Biochemist: The target is the nucleotide modification associated domain-containing protein from Thermoanaerobacter thermohydrosulfuricus.

Target sequence: MNEMQISKQEEFGKTRIVEITDKHLYEEIVKELYDIYKRKNHDYGDSFSIVYKKFGLQSAVIRLWDKLLRLETLLNAEAQVDESIEDTLKDIANYAILTLMELKKSNKSYLQL

Starting minibinder sequence: MSREELDREIDETIREVRESMEEIRREFPPARAQLAVRLLSIIESFLKEAKKDGDEAVFRELRDVFRSLVHNFRN

Predicted structure:
Amino acid sequence: MNEMQISKQEEFGKTRIVEITDKHLYEEIVKELYDIYKRKNHDYGDSFSIVYKKFGLQSAVIRLWDKLLRLETLLNAEAQVDESIEDTLKDIANYAILTLMELKKSNKSYLQL
Amino acid sequence: MSREELDREIDETIREVRESMEEIRREFPPARAQLAVRLLSIIESFLKEAKKDGDEAVFRELRDVFRSLVHNFRN
């Protein structure tokens, strides 16, 4: 487990260093999710949206359950699972974000500002 | 592709979905198989709607979702 080097306030701010590390981890993960979204946008966003437009939220639920099945399979597997678990969790998070995006687009309040 | 070709490809995919459900029920305990079979059943229903509407783009994406689900369940 490799935490990123954040701050050199080590001697006086142990509690402060932990708080910085947690905030940094959260921000780093969000950045990774966005980088995945940008890299996969053609397949990820277009594919998701095409099915969502026709079948709505049920199609999003299927995508999420597919990834949960993947996690169960990985939990039953032996070696080299850590990277696959992280990739799967990131996909789950991005599908949730994509679903939120579709909900916001269909909400008249969002469009009217 | 022509509508007739699309219909044949969708029918083939529906058949593959049904075969996968049967295989999963046969090869895995009910507790593990139940969710996968339910999801495949919903995908079959969606494929039938895509066929009714002649929607090639939706069909191609549904086929990919089906193949991903079987792969992710088995591997």

Structural biologist: Every structure and binding outcome we discuss is a computational prediction, not a measurement.

Biochemist: What happens with Arg32 to Trp, in the binder's second helix?

Structural biologist: Arg32 hydrogen-bonds to target Thr73. Predicted affinity is about the same after the substitution, so the starting design remains our baseline. Tryptophan rests against target Leu69 and Glu72, which may make up for the lost bond.

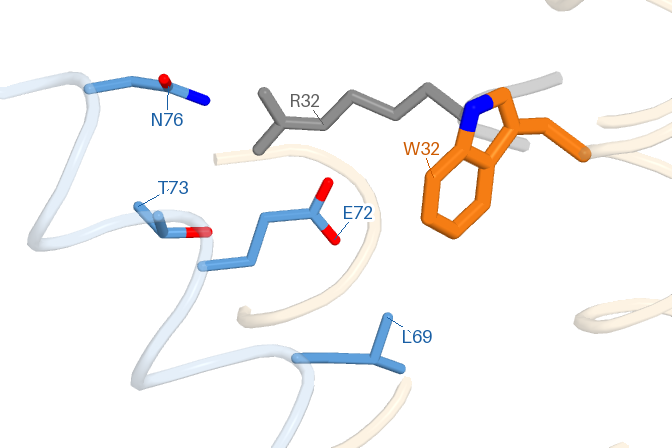
Arg32 to Trp, with the old side chain gray, the new one orange, and target Leu69, Glu72, Thr73 and Asn76 blue. These views use one predicted model apiece and draw its polar contacts as dashes; the text goes by what most predictions agree on, which may be fewer bonds.

Biochemist: And Arg32 to Lys, replacing the same partner of target Thr73?

Structural biologist: That design comes out level and is not kept. Lysine finds no lasting contact with the target, suggesting that the arginine's hydrogen bond contributes little.

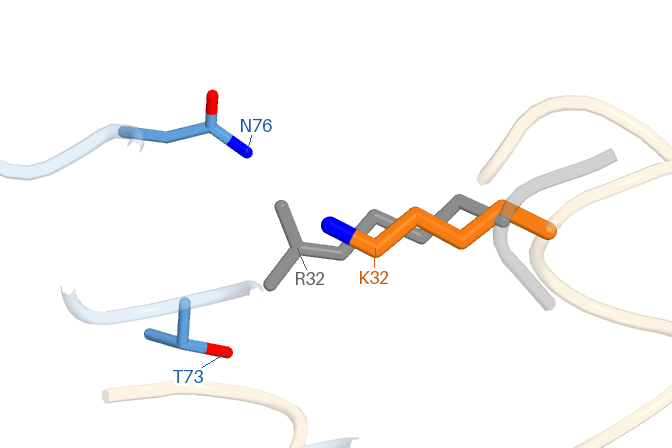
Arg32 to Lys, with target Thr73 and Asn76.

Biochemist: What about Val58 to Trp, in the binder's third helix?

Structural biologist: Val58 sits against target Lys54 and Phe55. The design comes out behind in the prediction, and the binder can no longer be placed reliably. The indole ring is probably too large for the space valine fills.

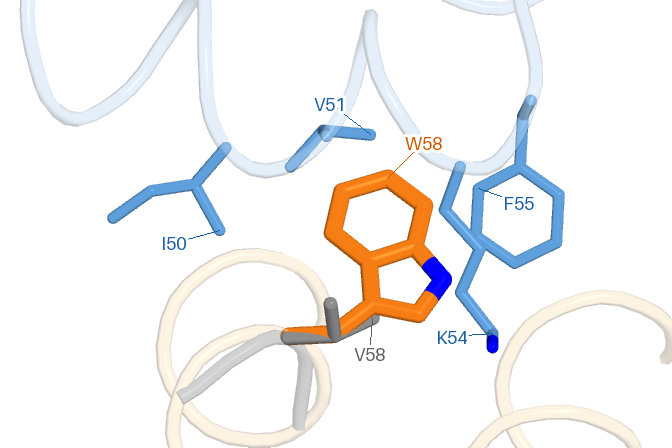
Val58 to Trp, laid onto the earlier design's pose, with target Ile50, Val51, Lys54 and Phe55.

Biochemist: How does Phe46 to Met fare?

Structural biologist: From the second helix, Phe46 touches target Phe55, Gln58, Ser59 and Ile62. The modelled interaction is essentially unchanged, and the baseline stands. Methionine reaches all of these except Ser59, though binder Val58 loses touch with target Phe55. A flexible hydrophobic chain seems able to stand in for the ring.

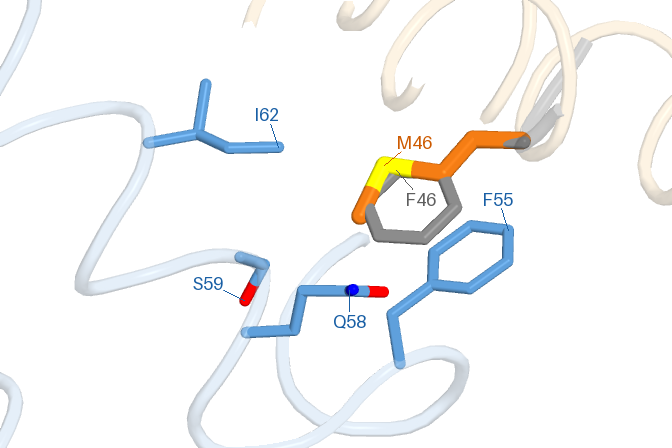
Phe46 to Met, with target Phe55, Gln58, Ser59 and Ile62.

Biochemist: And Glu49 to Gly, a turn along that helix?

Structural biologist: Glu49 lies against target Phe55. Predicted affinity is lower with glycine, and the binding arrangement becomes uncertain. Glycine offers no side chain to cover the ring and tends to loosen helices, so either effect could be responsible.

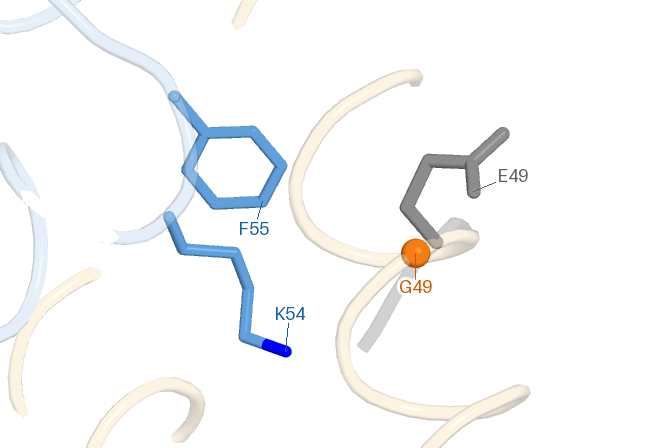
Glu49 to Gly, with target Lys54 and Phe55.

Biochemist: What does Asn72 to Trp do?

Structural biologist: Late in the third helix, Asn72 hydrogen-bonds to target Asp66, touches Arg70 and has a backbone hydrogen bond with Thr73. The substitution is a predicted loss. No dependable binding geometry emerges, perhaps because such a bulky ring fits poorly among these polar residues.

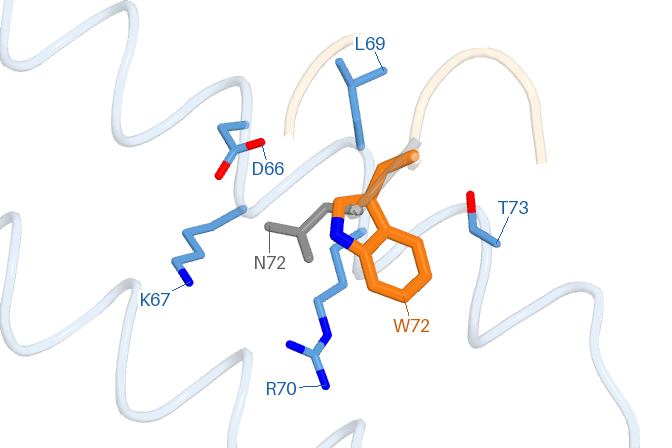
Asn72 to Trp, with target Asp66, Lys67, Leu69, Arg70 and Thr73.

Biochemist: A turn earlier, binder Ser68 also hydrogen-bonds to target Asp66. What about Ser68 to Glu?

Structural biologist: Predicted affinity holds steady, and serine stays. Glutamate forms a salt bridge with target Lys67 but also brings its negative charge close to Asp66. The attraction and repulsion plausibly cancel.

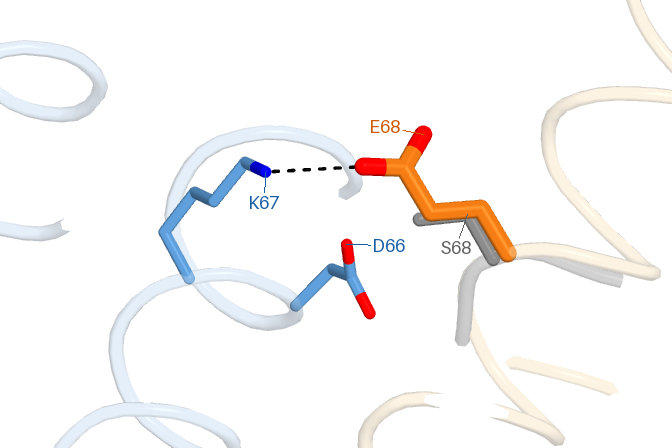
Ser68 to Glu, with target Asp66 and Lys67.

Biochemist: And Val65 to Met?

Structural biologist: In the middle of the third helix, Val65 touches only target Arg63. The substitution gives a large predicted gain and becomes part of the baseline. Methionine keeps that contact and also reaches target Val51 and Ile62. Its longer, flexible chain probably fills hydrophobic space that valine leaves empty, and methionine generally suits a helix better.

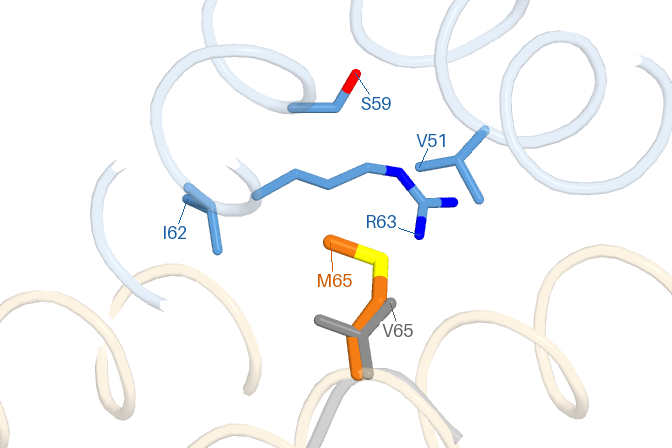
Val65 to Met, with target Val51, Ser59, Ile62 and Arg63.

Biochemist: With Met65 in place, what does Asn75 to Thr do?

Structural biologist: Asn75, in the binder's terminal loop, has a backbone hydrogen bond with target Arg70. The prediction is about even, so the substitution is dropped. Threonine makes the same bond, which presumably depends little on the side chain.

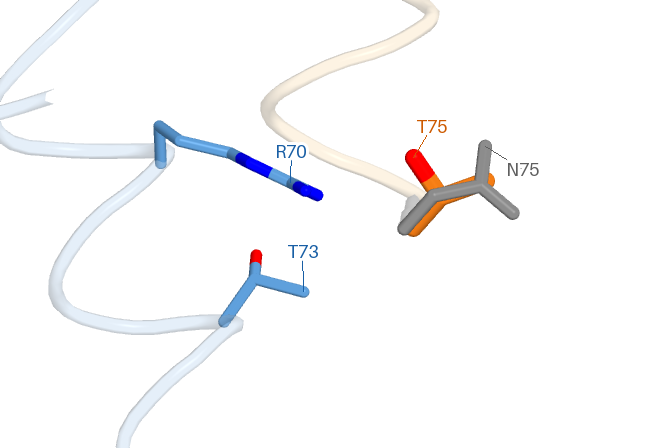
Asn75 to Thr, with target Arg70 and Thr73.

Biochemist: What about Val58 to Gly, where valine meets target Lys54 and Phe55?

Structural biologist: The modelled interaction gets much weaker, with no trustworthy placement of the binder. Glycine likely leaves a gap and softens the helix. Taken with the tryptophan design, this suggests the site prefers a compact hydrophobic side chain.

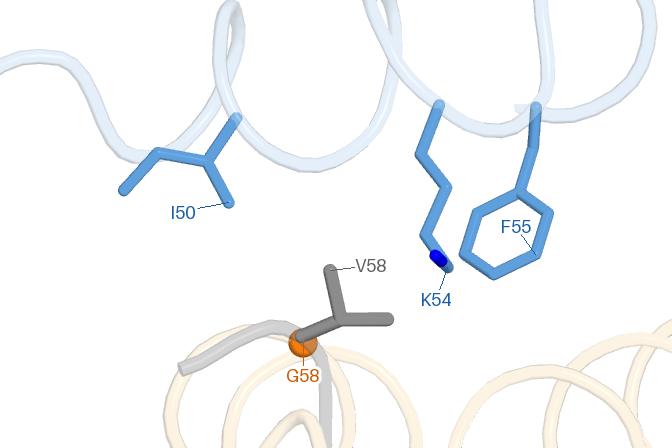
Val58 to Gly, with target Ile50, Lys54 and Phe55.

Biochemist: And Asn72 to Gln?

Structural biologist: In this baseline, Asn72 touches target Asp66 and Arg70, with its hydrogen bonds to Asp66 and Thr73 intact. Glutamine comes out ahead in the prediction and is carried forward. It gives up those bonds and lies against target Leu69 and Arg70. Elsewhere, binder Arg32 gains a salt bridge with target Glu72, binder Leu69 shifts from target Leu69 to Asp66, and binder Phe46 loses target Ile62. The extra length may let the interface settle more comfortably, though no single contact clearly accounts for it.

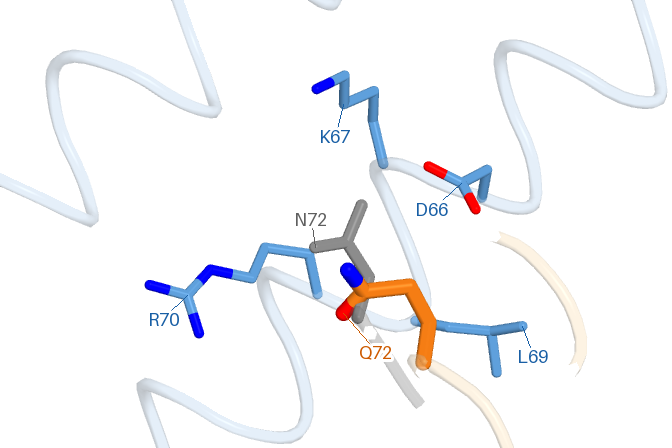
Asn72 to Gln, with target Asp66, Lys67, Leu69 and Arg70.

Biochemist: How does Leu62 to Met compare with that baseline?

Structural biologist: Leu62, in the third helix, contacts target Phe55. Predicted affinity is far lower with methionine, and the complex is too uncertain to read contacts from. Leucine's branched shape may matter for fitting against the ring or for holding the binder's helices together.

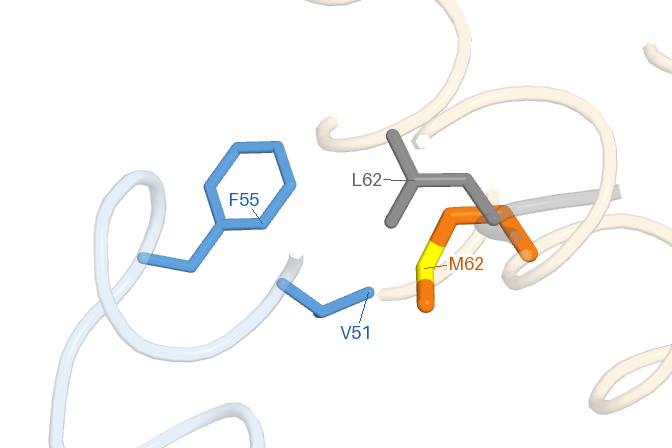
Leu62 to Met, with target Val51 and Phe55.

Biochemist: And next door, Glu61 to Ala?

Structural biologist: Glu61 rests against target Ser47 and Val51. This is a large predicted loss. Alanine only grazes those residues, so the position appears to need a side chain with more reach.

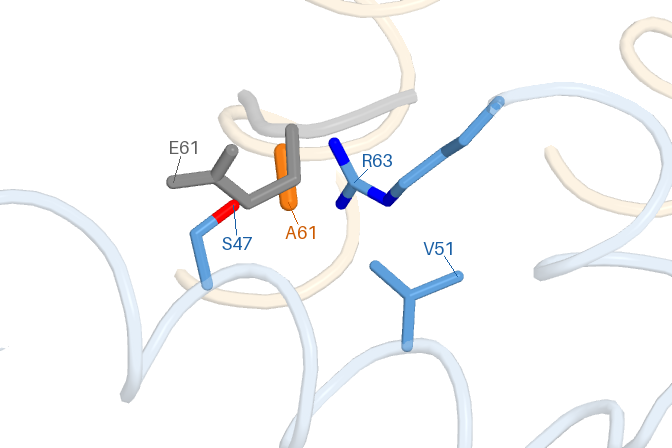
Glu61 to Ala, with target Ser47, Val51 and Arg63.

Biochemist: In the second helix, Leu39 contacts target Trp65. What comes of Leu39 to Phe?

Structural biologist: The design roughly ties in the prediction, so leucine remains. Phenylalanine keeps target Trp65 and adds Val61 and Ile62. Binder Ala36, Leu69 and Phe73 also meet Trp65, while binder Leu69 leaves target Asp66. Added contacts alone evidently do not ensure higher predicted affinity.

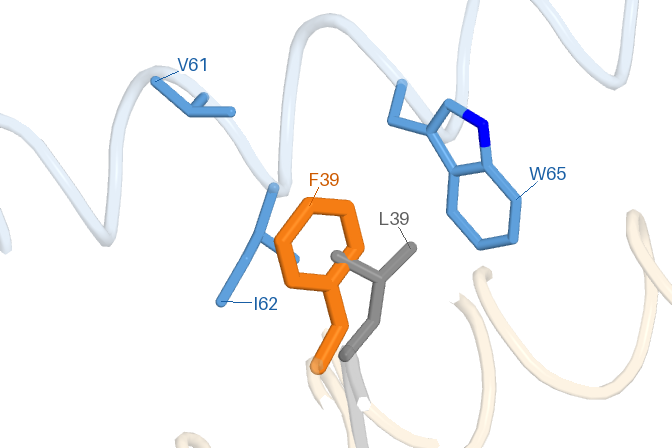
Leu39 to Phe, with target Val61, Ile62 and Trp65.

Biochemist: What about Asp64 to Lys?

Structural biologist: Asp64, in the third helix, has no consistent contact with the target. The modelled interaction gets stronger, and Lys64 joins the baseline. Lysine has no regular partner on the target either, so the contacts do not explain this. Longer-range electrostatics or a steadier helix could contribute, since aspartate is a poor helix former.

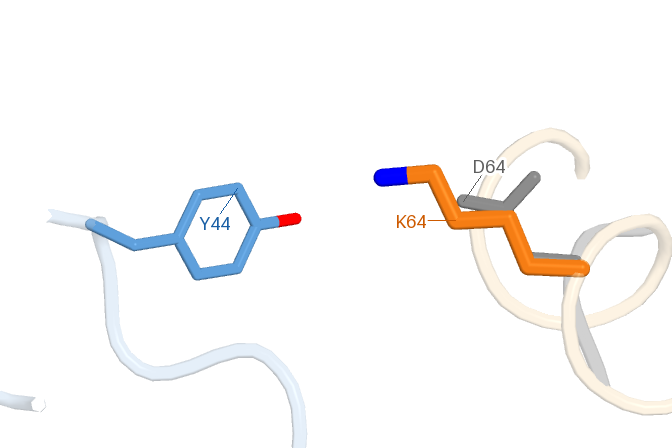
Asp64 to Lys, with target Tyr44.

Biochemist: And Gln72 to Lys?

Structural biologist: Gln72 now touches target Asp66, Leu69 and Arg70. Lysine comes out far behind in the prediction. It forms a salt bridge with target Asp66, but loses Leu69 and Arg70 and sits near the positive Lys67. Repulsion and lost packing probably outweigh the new bridge.

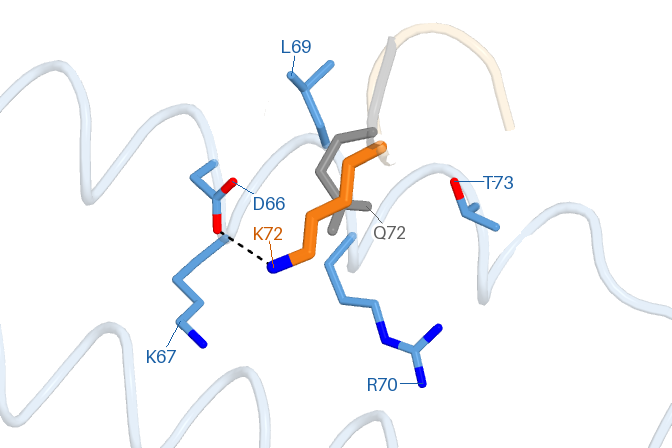
Gln72 to Lys, with target Asp66, Lys67, Leu69, Arg70 and Thr73.

Biochemist: What happens with Glu49 to Gln, where the glutamate lies against target Phe55?

Structural biologist: Predicted affinity is lower, so glutamate stays. Glutamine still touches Phe55, and binder Asp55 even gains a salt bridge with target Lys54, leaving the loss unexplained by contacts. Both glycine and glutamine remove a negative charge, which may be useful near that lysine.

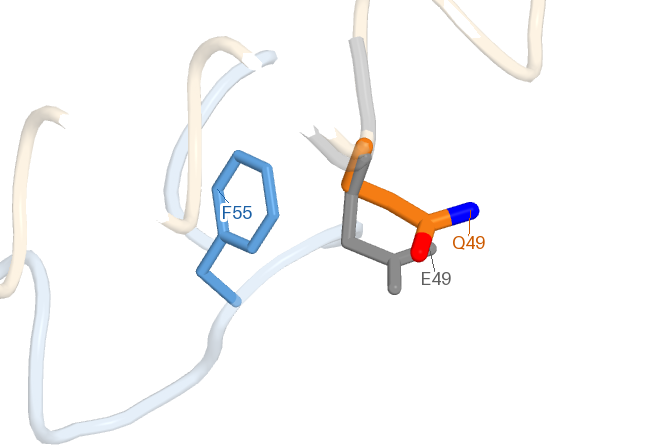
Glu49 to Gln, with target Phe55.

Biochemist: Which design is best overall?

Structural biologist: The one combining Val65 to Met, Asn72 to Gln and Asp64 to Lys. It comes out far ahead of the start in the prediction, with a confidently modelled interface.

Final sequence: MSREELDREIDETIREVRESMEEIRREFPPARAQLAVRLLSIIESFLKEAKKDGDEAVFRELRKMFRSLVHQFRN

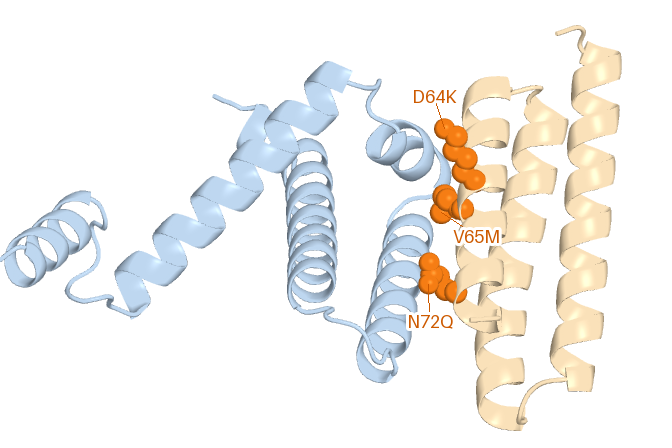
The whole final complex, with the target pale blue, the binder pale orange and the side chains that differ from the start as orange spheres.

Biochemist: So what does this target want from a binder?

Structural biologist: The predictions favor two helices covering the target's hydrophobic surface at Val51, Phe55, Ile62 and Trp65. On the binder, they favor a long hydrophobic side chain at 65, as in methionine, with compact Val58 and branched Leu62 against target Phe55. They also favor glutamate at 49, possibly for its charge, and at 61, probably for its reach.

Binder position 72 faces mixed charges, and neutral glutamine does better there than asparagine, tryptophan or lysine. Lysine is preferred to aspartate at 64, despite lacking a steady target contact. Positions 32, 39, 46, 68 and 75 tolerate the substitutions tried, without a predicted gain.

The predictions argue against glycine at binder positions 49 and 58, tryptophan at 58 and 72, alanine at 61 and lysine at 72. Around target Phe55, even conservative substitutions such as Leu62 to Met and Glu49 to Gln can weaken the modelled interaction.